# Nanobody design against a Leptospira bis(5'-nucleosyl)-tetraphosphatase

The target is bis(5'-nucleosyl)-tetraphosphatase (symmetrical) from Leptospira.

Target sequence: MSEDDWIEFFSKEVPKHITESRWQHCLRVANFAKRLSDLNHNQNQKKAYLAGILHDITKQKKTEFHLDLFGIKNLLDQVKTMPKEAYHAWSAPIYIEIEFGYQDASVFQAIRSHTMGGKNMGLLEKILYASDFLGSEYAGRQELFPFWVEKVEKDLNFGVNLKASQTINNLIESKRPISETTLETYHNSLPKNTE

Starting nanobody, numbered sequentially along the chain: QVQLQESGGGLVQAGGSLRLSCAASRSTFRLFTMNWYRQPPGMQRELVATIAGRINTNYADSVKGRFTISRDRARNTVYLQMNSLKPEDTGVYYCNANYRDYVSSSRDNYWGQGTQVTVSS

Here is the predicted structure of the unmutated complex.
Amino acid sequence: MSEDDWIEFFSKEVPKHITESRWQHCLRVANFAKRLSDLNHNQNQKKAYLAGILHDITKQKKTEFHLDLFGIKNLLDQVKTMPKEAYHAWSAPIYIEIEFGYQDASVFQAIRSHTMGGKNMGLLEKILYASDFLGSEYAGRQELFPFWVEKVEKDLNFGVNLKASQTINNLIESKRPISETTLETYHNSLPKNTE
Amino acid sequence: QVQLQESGGGLVQAGGSLRLSCAASRSTFRLFTMNWYRQPPGMQRELVATIAGRINTNYADSVKGRFTISRDRARNTVYLQMNSLKPEDTGVYYCNANYRDYVSSSRDNYWGQGTQVTVSS
Repeated sequence: MSEDDWIEFFSKEVPKHITESRWQHCLRVANFAKRLSDLNHNQNQKKAYLAGILHDITKQKKTEFHLDLFGIKNLLDQVKTMPKEAYHAWSAPIYIEIEFGYQDASVFQAIRSHTMGGKNMGLLEKILYASDFLGSEYAGRQELFPFWVEKVEKDLNFGVNLKASQTINNLIESKRPISETTLETYHNSLPKNTE
Repeated sequence: QVQLQESGGGLVQAGGSLRLSCAASRSTFRLFTMNWYRQPPGMQRELVATIAGRINTNYADSVKGRFTISRDRARNTVYLQMNSLKPEDTGVYYCNANYRDYVSSSRDNYWGQGTQVTVSS
């Protein structure tokens, strides 16, 4: 199947697994990811769109659904310390491959990184990470949203830093642990000295 | 450790149909890409059809439109429906299961014993 065939298939399939509100989020993320791919010389615009529509396919599954998939892949020890909010980032690639036979290393890596980021994210990973924030209902309600969109379109690392900093602020306010991965994402996306 | 057992081969006249089955011995069957290969007399084994997951199928050009691969994940079985058979479809048909674990980098590849298909003119 071509990437266009997969886009058509998953556009009909993903809504069966999540609420309509979550599907609209996935569509916003996919459209931002395609746009940012264009602006950042990523030749894989269709993969960016696919990453957007796929990233939350397992988001609304119960904990045992994720753990069963991790057990099949012998990942249970690796995910023990992971927050439950990040489970779908790791279970979605497994589910997509096993259930539908779609496989793409860059799309799957982007999905795995979209919640906490990563130390050395590639271009597609950064695109999905930033697009997930821009596509969120929270971001869309902020008065600064048009400014954020403009800034992210001019500087993808601004988008990565924005999501990481918003995540850190939220965790501080709720007095919750901050993962080392999220801290590394924040540090690695800080603005360079302006010249 | 995965055992694959083909069945459904036989002798059929040109234009006829056969349905091959391949039963797998393990519940982890859902992890595998399932393939049908054939080995014509005096020739090397060639890929005929592939199914990954529930829906991702691919076919050799020589069988497109005539052969259909499918799987029943509840029964751990894969099928090859062969219609409009030709003498050149004659050969030993093998079931194959392939699995790649991207986390451990391990790869598994299992073969059945084969089933003979003979298409008379």

All structures and binding changes here are computational predictions, not experimental observations.

## The CDR loops near target Lys73 and residues 98 to 101

What does R30Y/T57I do to the starting design, our first reference?

The pair is computed to be strongly unfavorable. In the reference, binder Arg30 in CDR1 only grazes target Ile98, and binder Thr57 in CDR2 has no steady partner. The variant has no reliable pose, and such sparse contacts do not explain why.

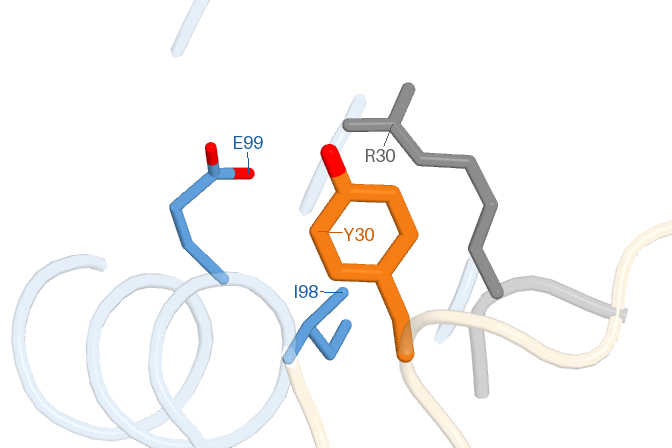
R30Y laid onto the reference pose near target Ile98 and Glu99, with the old side chain gray, the new one orange and target residues blue. Throughout, dashed lines are the polar contacts of just the one model drawn; some don't hold up in repeat predictions, and the text doesn't count them.

How does D101K fare in CDR3?

This replacement is computed to be highly unfavorable, leaving no convincing complex. Binder Asp101 lightly touches target Lys73. Reversing its charge would put two positive side chains close together, which may contribute.

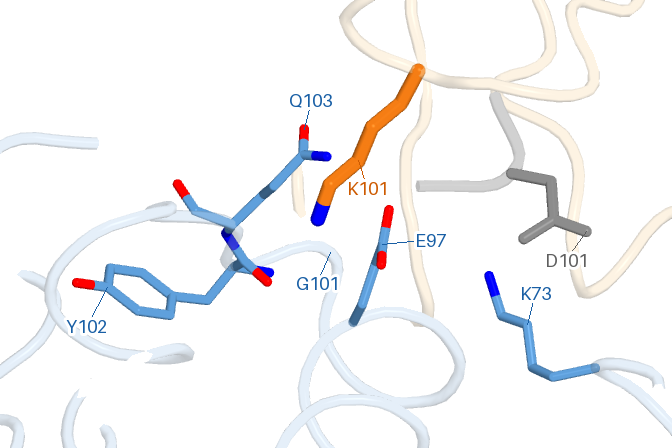
D101K laid onto the reference pose near target Lys73, Glu97 and Gln103.

What follows from I55L in CDR2?

The change is computed to be very unfavorable. Binder Ile55 rests against target Trp6, Phe9 and Phe100, an aromatic cluster, whereas the leucine variant cannot be placed with confidence. Leucine is equally large but branches farther from the backbone, so shape probably matters here.

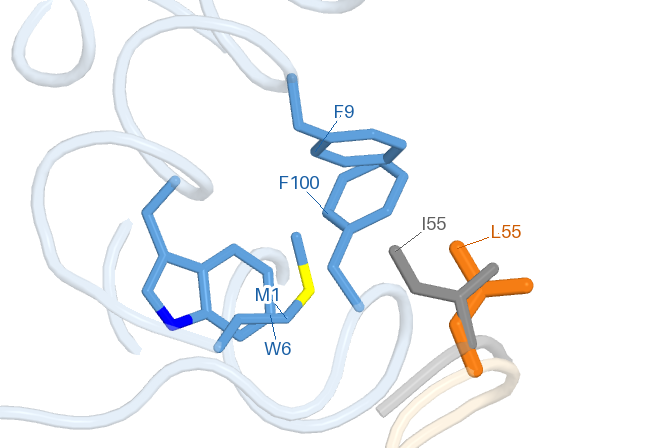
I55L beside target Trp6, Phe9 and Phe100.

What is the effect of R54T/D101T?

Together they are computed to be strongly unfavorable, and the pose becomes uncertain. Binder Arg54 in CDR2 holds target Glu99 through a salt bridge and a hydrogen bond between their backbones. Threonine cannot form that salt bridge, but binder Asp101 also loses its charge near target Lys73, so neither replacement can be singled out.

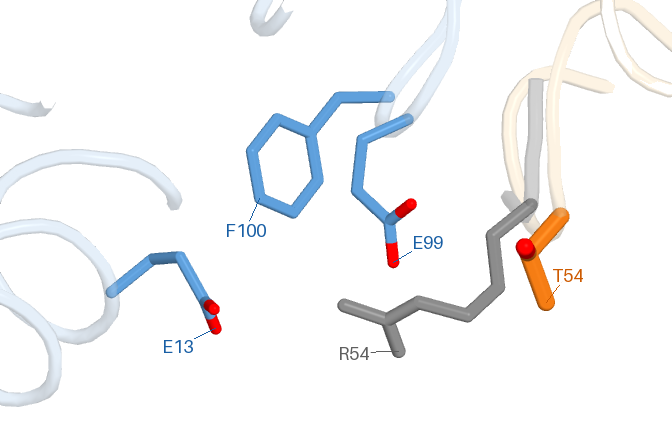
R54T laid onto the reference pose near target Glu13, Glu99 and Phe100.

Where does N56A/Y102N lead?

It is computed to be unfavorable by a wide margin, with no dependable pose. Binder Asn56 in CDR2 lies against target Trp6 and Gly101 and hydrogen-bonds to that glycine's backbone, which alanine's side chain cannot do. Binder Tyr102 in CDR3 only brushes target Arg112, though its replacement may also contribute.

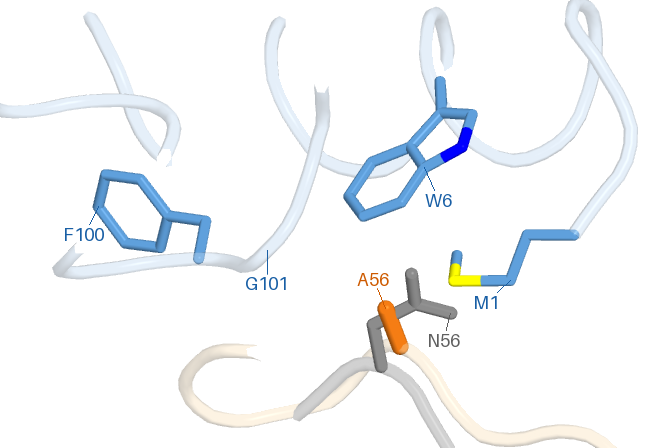
N56A beside target Trp6, Phe100 and Gly101.

How does R30Y behave on its own?

The single replacement is computed to be highly unfavorable. It unsettles the pose without T57I, whose own effect remains unknown. Binder Arg30's faint contact with target Ile98 explains little, although its positive charge may suit the acidic neighborhood of target Glu99.

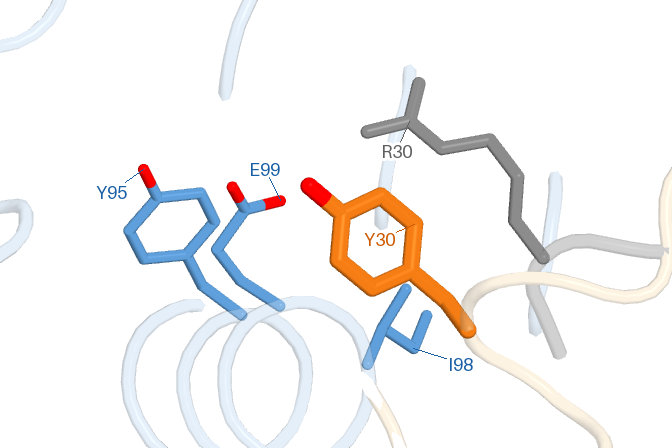
R30Y laid onto the reference pose near target Tyr95, Ile98 and Glu99.

What happens with N56G?

This step is computed to be very unfavorable, and no trustworthy pose emerges. Glycine removes the side chain that meets target Trp6 and Gly101, and it makes the loop more flexible. Both glycine and alanine lack asparagine's amide, suggesting that its hydrogen bond helps seat CDR2.

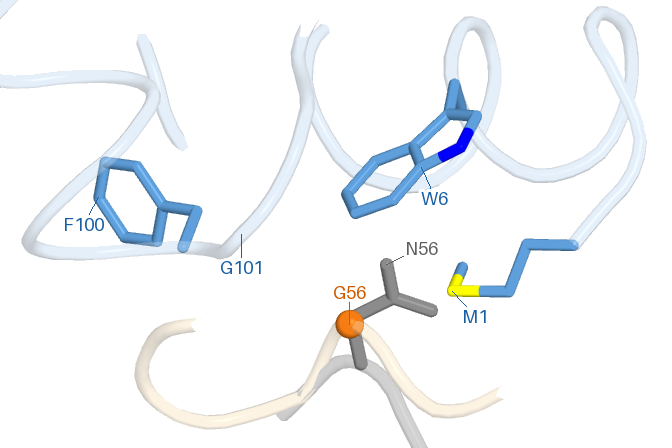
N56G beside target Trp6, Phe100 and Gly101.

## The surface around target Gln103 and its neighbors

What comes of I55L/R100I?

The combination is computed to be strongly unfavorable, without a credible pose. Binder Arg100 in CDR3 has only a glancing contact with target Gln103. Because I55L alone already has this outcome, we learn little about isoleucine at binder position 100.

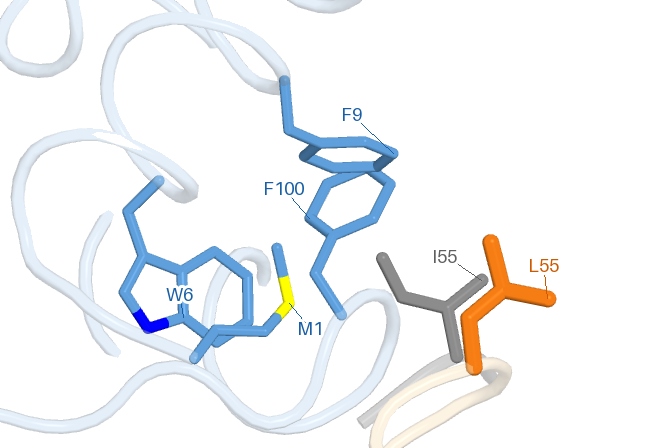
I55L beside target Met1, Trp6, Phe9 and Phe100.

How does R30I/D101G compare with the reference?

It is computed to be highly unfavorable, and its placement is unresolved. The replacements remove charged side chains that skim target Ile98 and Lys73, respectively. Every variant so far at either position loses the pose, so these charges may matter more than their contacts suggest, but this pair cannot separate them.

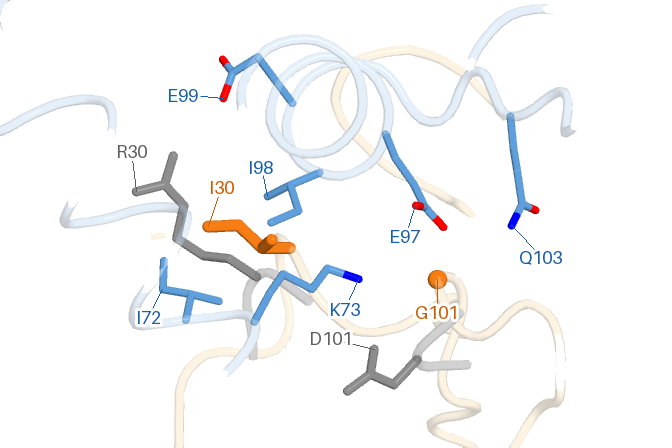
R30I/D101G laid onto the reference pose near target Lys73, Ile98 and Glu99.

What does R100W do?

The replacement is computed to be favorable and becomes the reference. Where binder Arg100 just reaches target Gln103, tryptophan packs against target Gln103, Asp104, Ala105 and Phe108. Binder Tyr102 also gains contacts with target Pro93 and Ile94, plus a hydrogen bond to the backbone of target Trp90. The broad, rigid ring probably covers this partly hydrophobic surface better than a flexible, charged chain and helps settle CDR3.

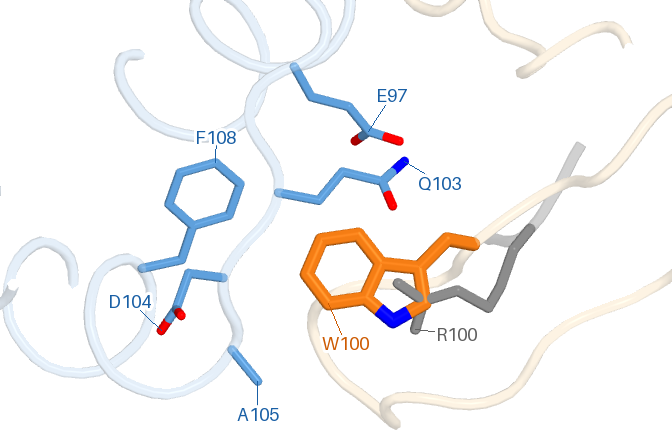
R100W beside target Gln103, Asp104, Ala105 and Phe108.

What is the result of I55V on this reference?

It is computed to be very unfavorable. Binder Ile55 here contacts target Phe9 and Phe100, while the valine variant has no well-defined pose. Valine keeps isoleucine's branching but is one carbon shorter. Taken with leucine, this suggests that both reach and shape count.

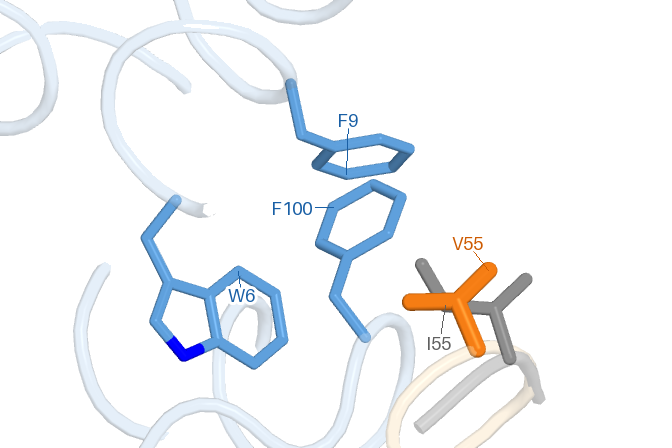
I55V beside target Trp6, Phe9 and Phe100.

How does T33S fare in CDR1?

This step is computed to be favorable, so Ser33 joins Trp100 in the reference. Threonine and serine both merely graze target Gln103. Binder Tyr102 gains contact with target Ala105 but loses its packing on target Ile94 and its hydrogen bond to target Trp90, while binder Leu31 loses its packing on target Ile98. These shifts do not account for the predicted gain.

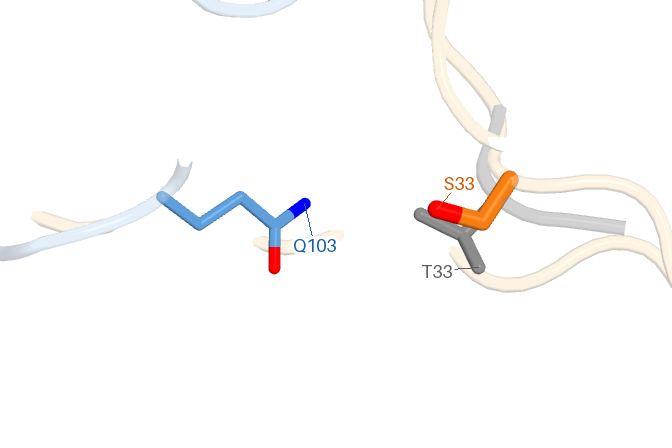
T33S beside target Gln103.

## Target Arg112, Lys73 and the aromatic cluster

What follows from V103L in CDR3?

The change is computed to be unfavorable and is not kept. Valine and leucine both lie against target Arg112, so the extra carbon finds no new partner. Binder Trp100 gains a backbone hydrogen bond to target Gln103 but loses its packing against target Gln103, Asp104 and Phe108. In this setting, leucine seems to shift the loop at the tryptophan's expense.

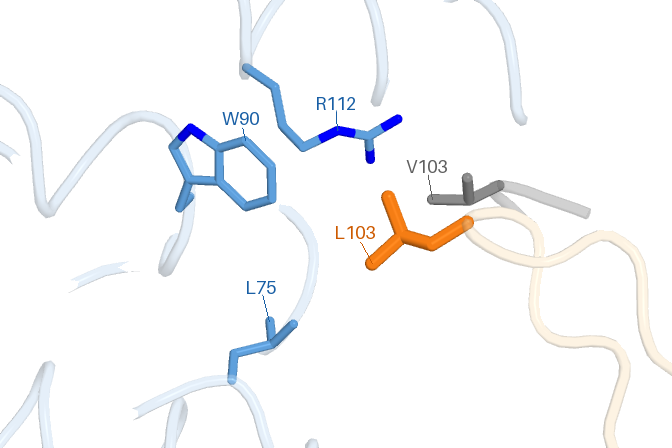
V103L beside target Leu75, Trp90 and Arg112.

What is the effect of Y99F in CDR3?

It is computed to be strongly unfavorable, with no reliable placement on the target. Binder Tyr99 hydrogen-bonds to target Lys73 in the starting design but only brushes it in the present reference. Phenylalanine lacks just the hydroxyl, which points to a role for that group, although so light a contact does not explain so large a change.

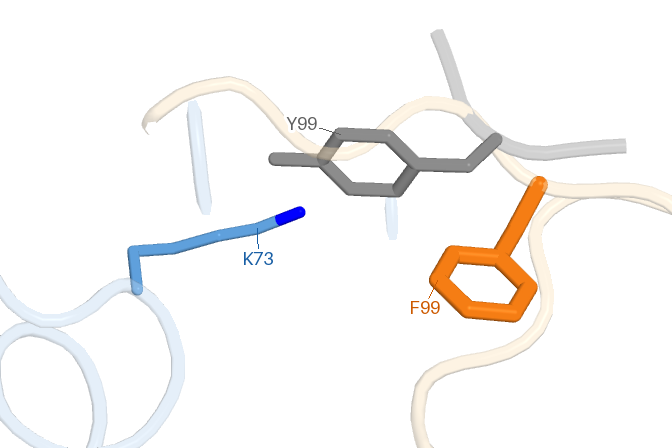
Y99F beside target Lys73.

What does I55V do with Ser33 present?

The replacement is computed to be highly unfavorable here too. Binder Ile55 now rests on target Trp6 and Phe9, and shortening it again leaves the pose uncertain. The preference for isoleucine thus holds across three references.

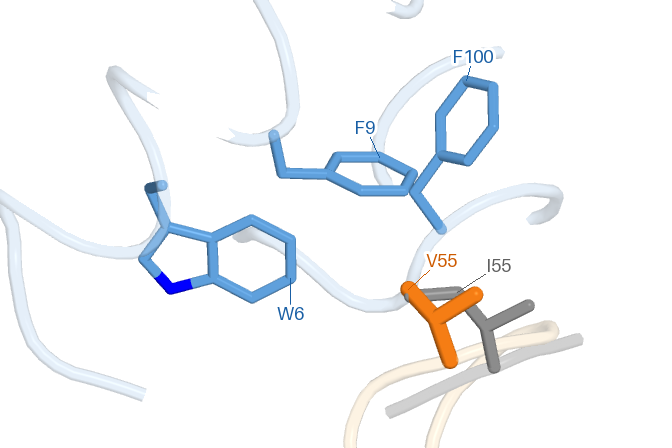
I55V beside target Trp6, Phe9 and Phe100.

Where does L31A/V103L lead?

The pair is computed to be favorable and is carried forward. Binder Leu31 in CDR1 presses against target Ile72 and Lys73, whereas alanine only skims those two and target Glu97 and Ile98. Binder Leu103 now reaches target Leu75 and Trp90 as well as Arg112. Binder Trp100 gains a backbone hydrogen bond to target Lys73, while binder Tyr102 loses its packing on target Ala105.

Since V103L alone is computed to be unfavorable on the same reference, L31A makes the difference when Leu103 is present. The smaller side chain may let CDR3 settle closer to the target, but L31A is never tested alone.

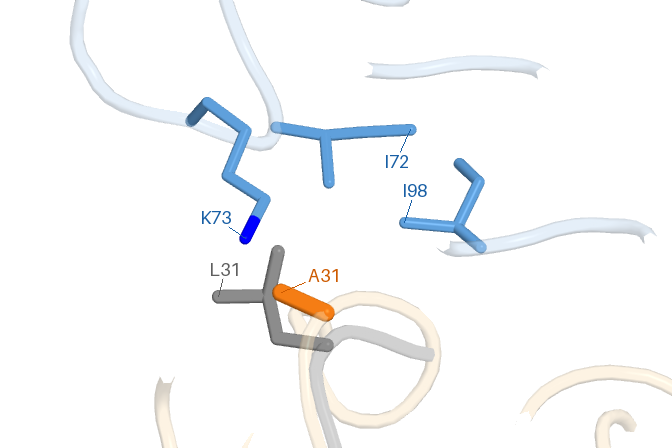
L31A beside target Ile72, Lys73 and Ile98.

## What the predictions favor at this site

The best design overall carries L31A/T33S/R100W/V103L. It is computed to be much more favorable than the start, with moderate confidence in its modelled interface.

Its sequence is: QVQLQESGGGLVQAGGSLRLSCAASRSTFRAFSMNWYRQPPGMQRELVATIAGRINTNYADSVKGRFTISRDRARNTVYLQMNSLKPEDTGVYYCNANYWDYLSSSRDNYWGQGTQVTVSS

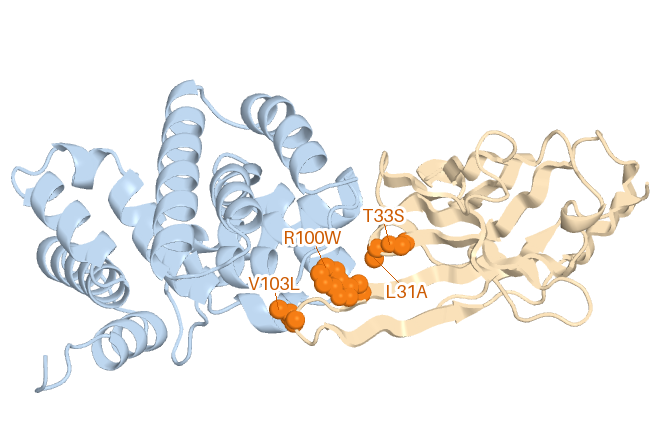
The whole final complex, with the target pale blue, the binder pale orange and side chains that differ from the start as orange spheres.

In CDR2, the predictions favor keeping the original side chains. Binder Ile55 fits the target's aromatic cluster, and Asn56 offers an amide to the backbone of target Gly101. Binder Arg54 and framework Arg73 both form salt bridges with target Glu99, suggesting a need for positive charge there, though neither is tested alone.

In CDR3, they favor large aromatic and hydrophobic side chains. Binder Trp100 covers target Gln103, Asp104, Ala105 and Phe108. Binder Tyr102 lies against target Pro93, Ile94, Phe108 and Arg112 and hydrogen-bonds to the backbone of target Trp90. Binder Leu103 reaches target Leu75, Trp90 and Arg112 when paired with the small Ala31, and serine is preferred to threonine at binder position 33.

On the binder, the predictions argue against leucine or valine at 55, glycine at 56, and leucine at 103 while Leu31 remains. They also favor keeping binder Arg30, Tyr99 and Asp101: even where these touch the target only lightly, every variant that replaces one loses its modelled pose.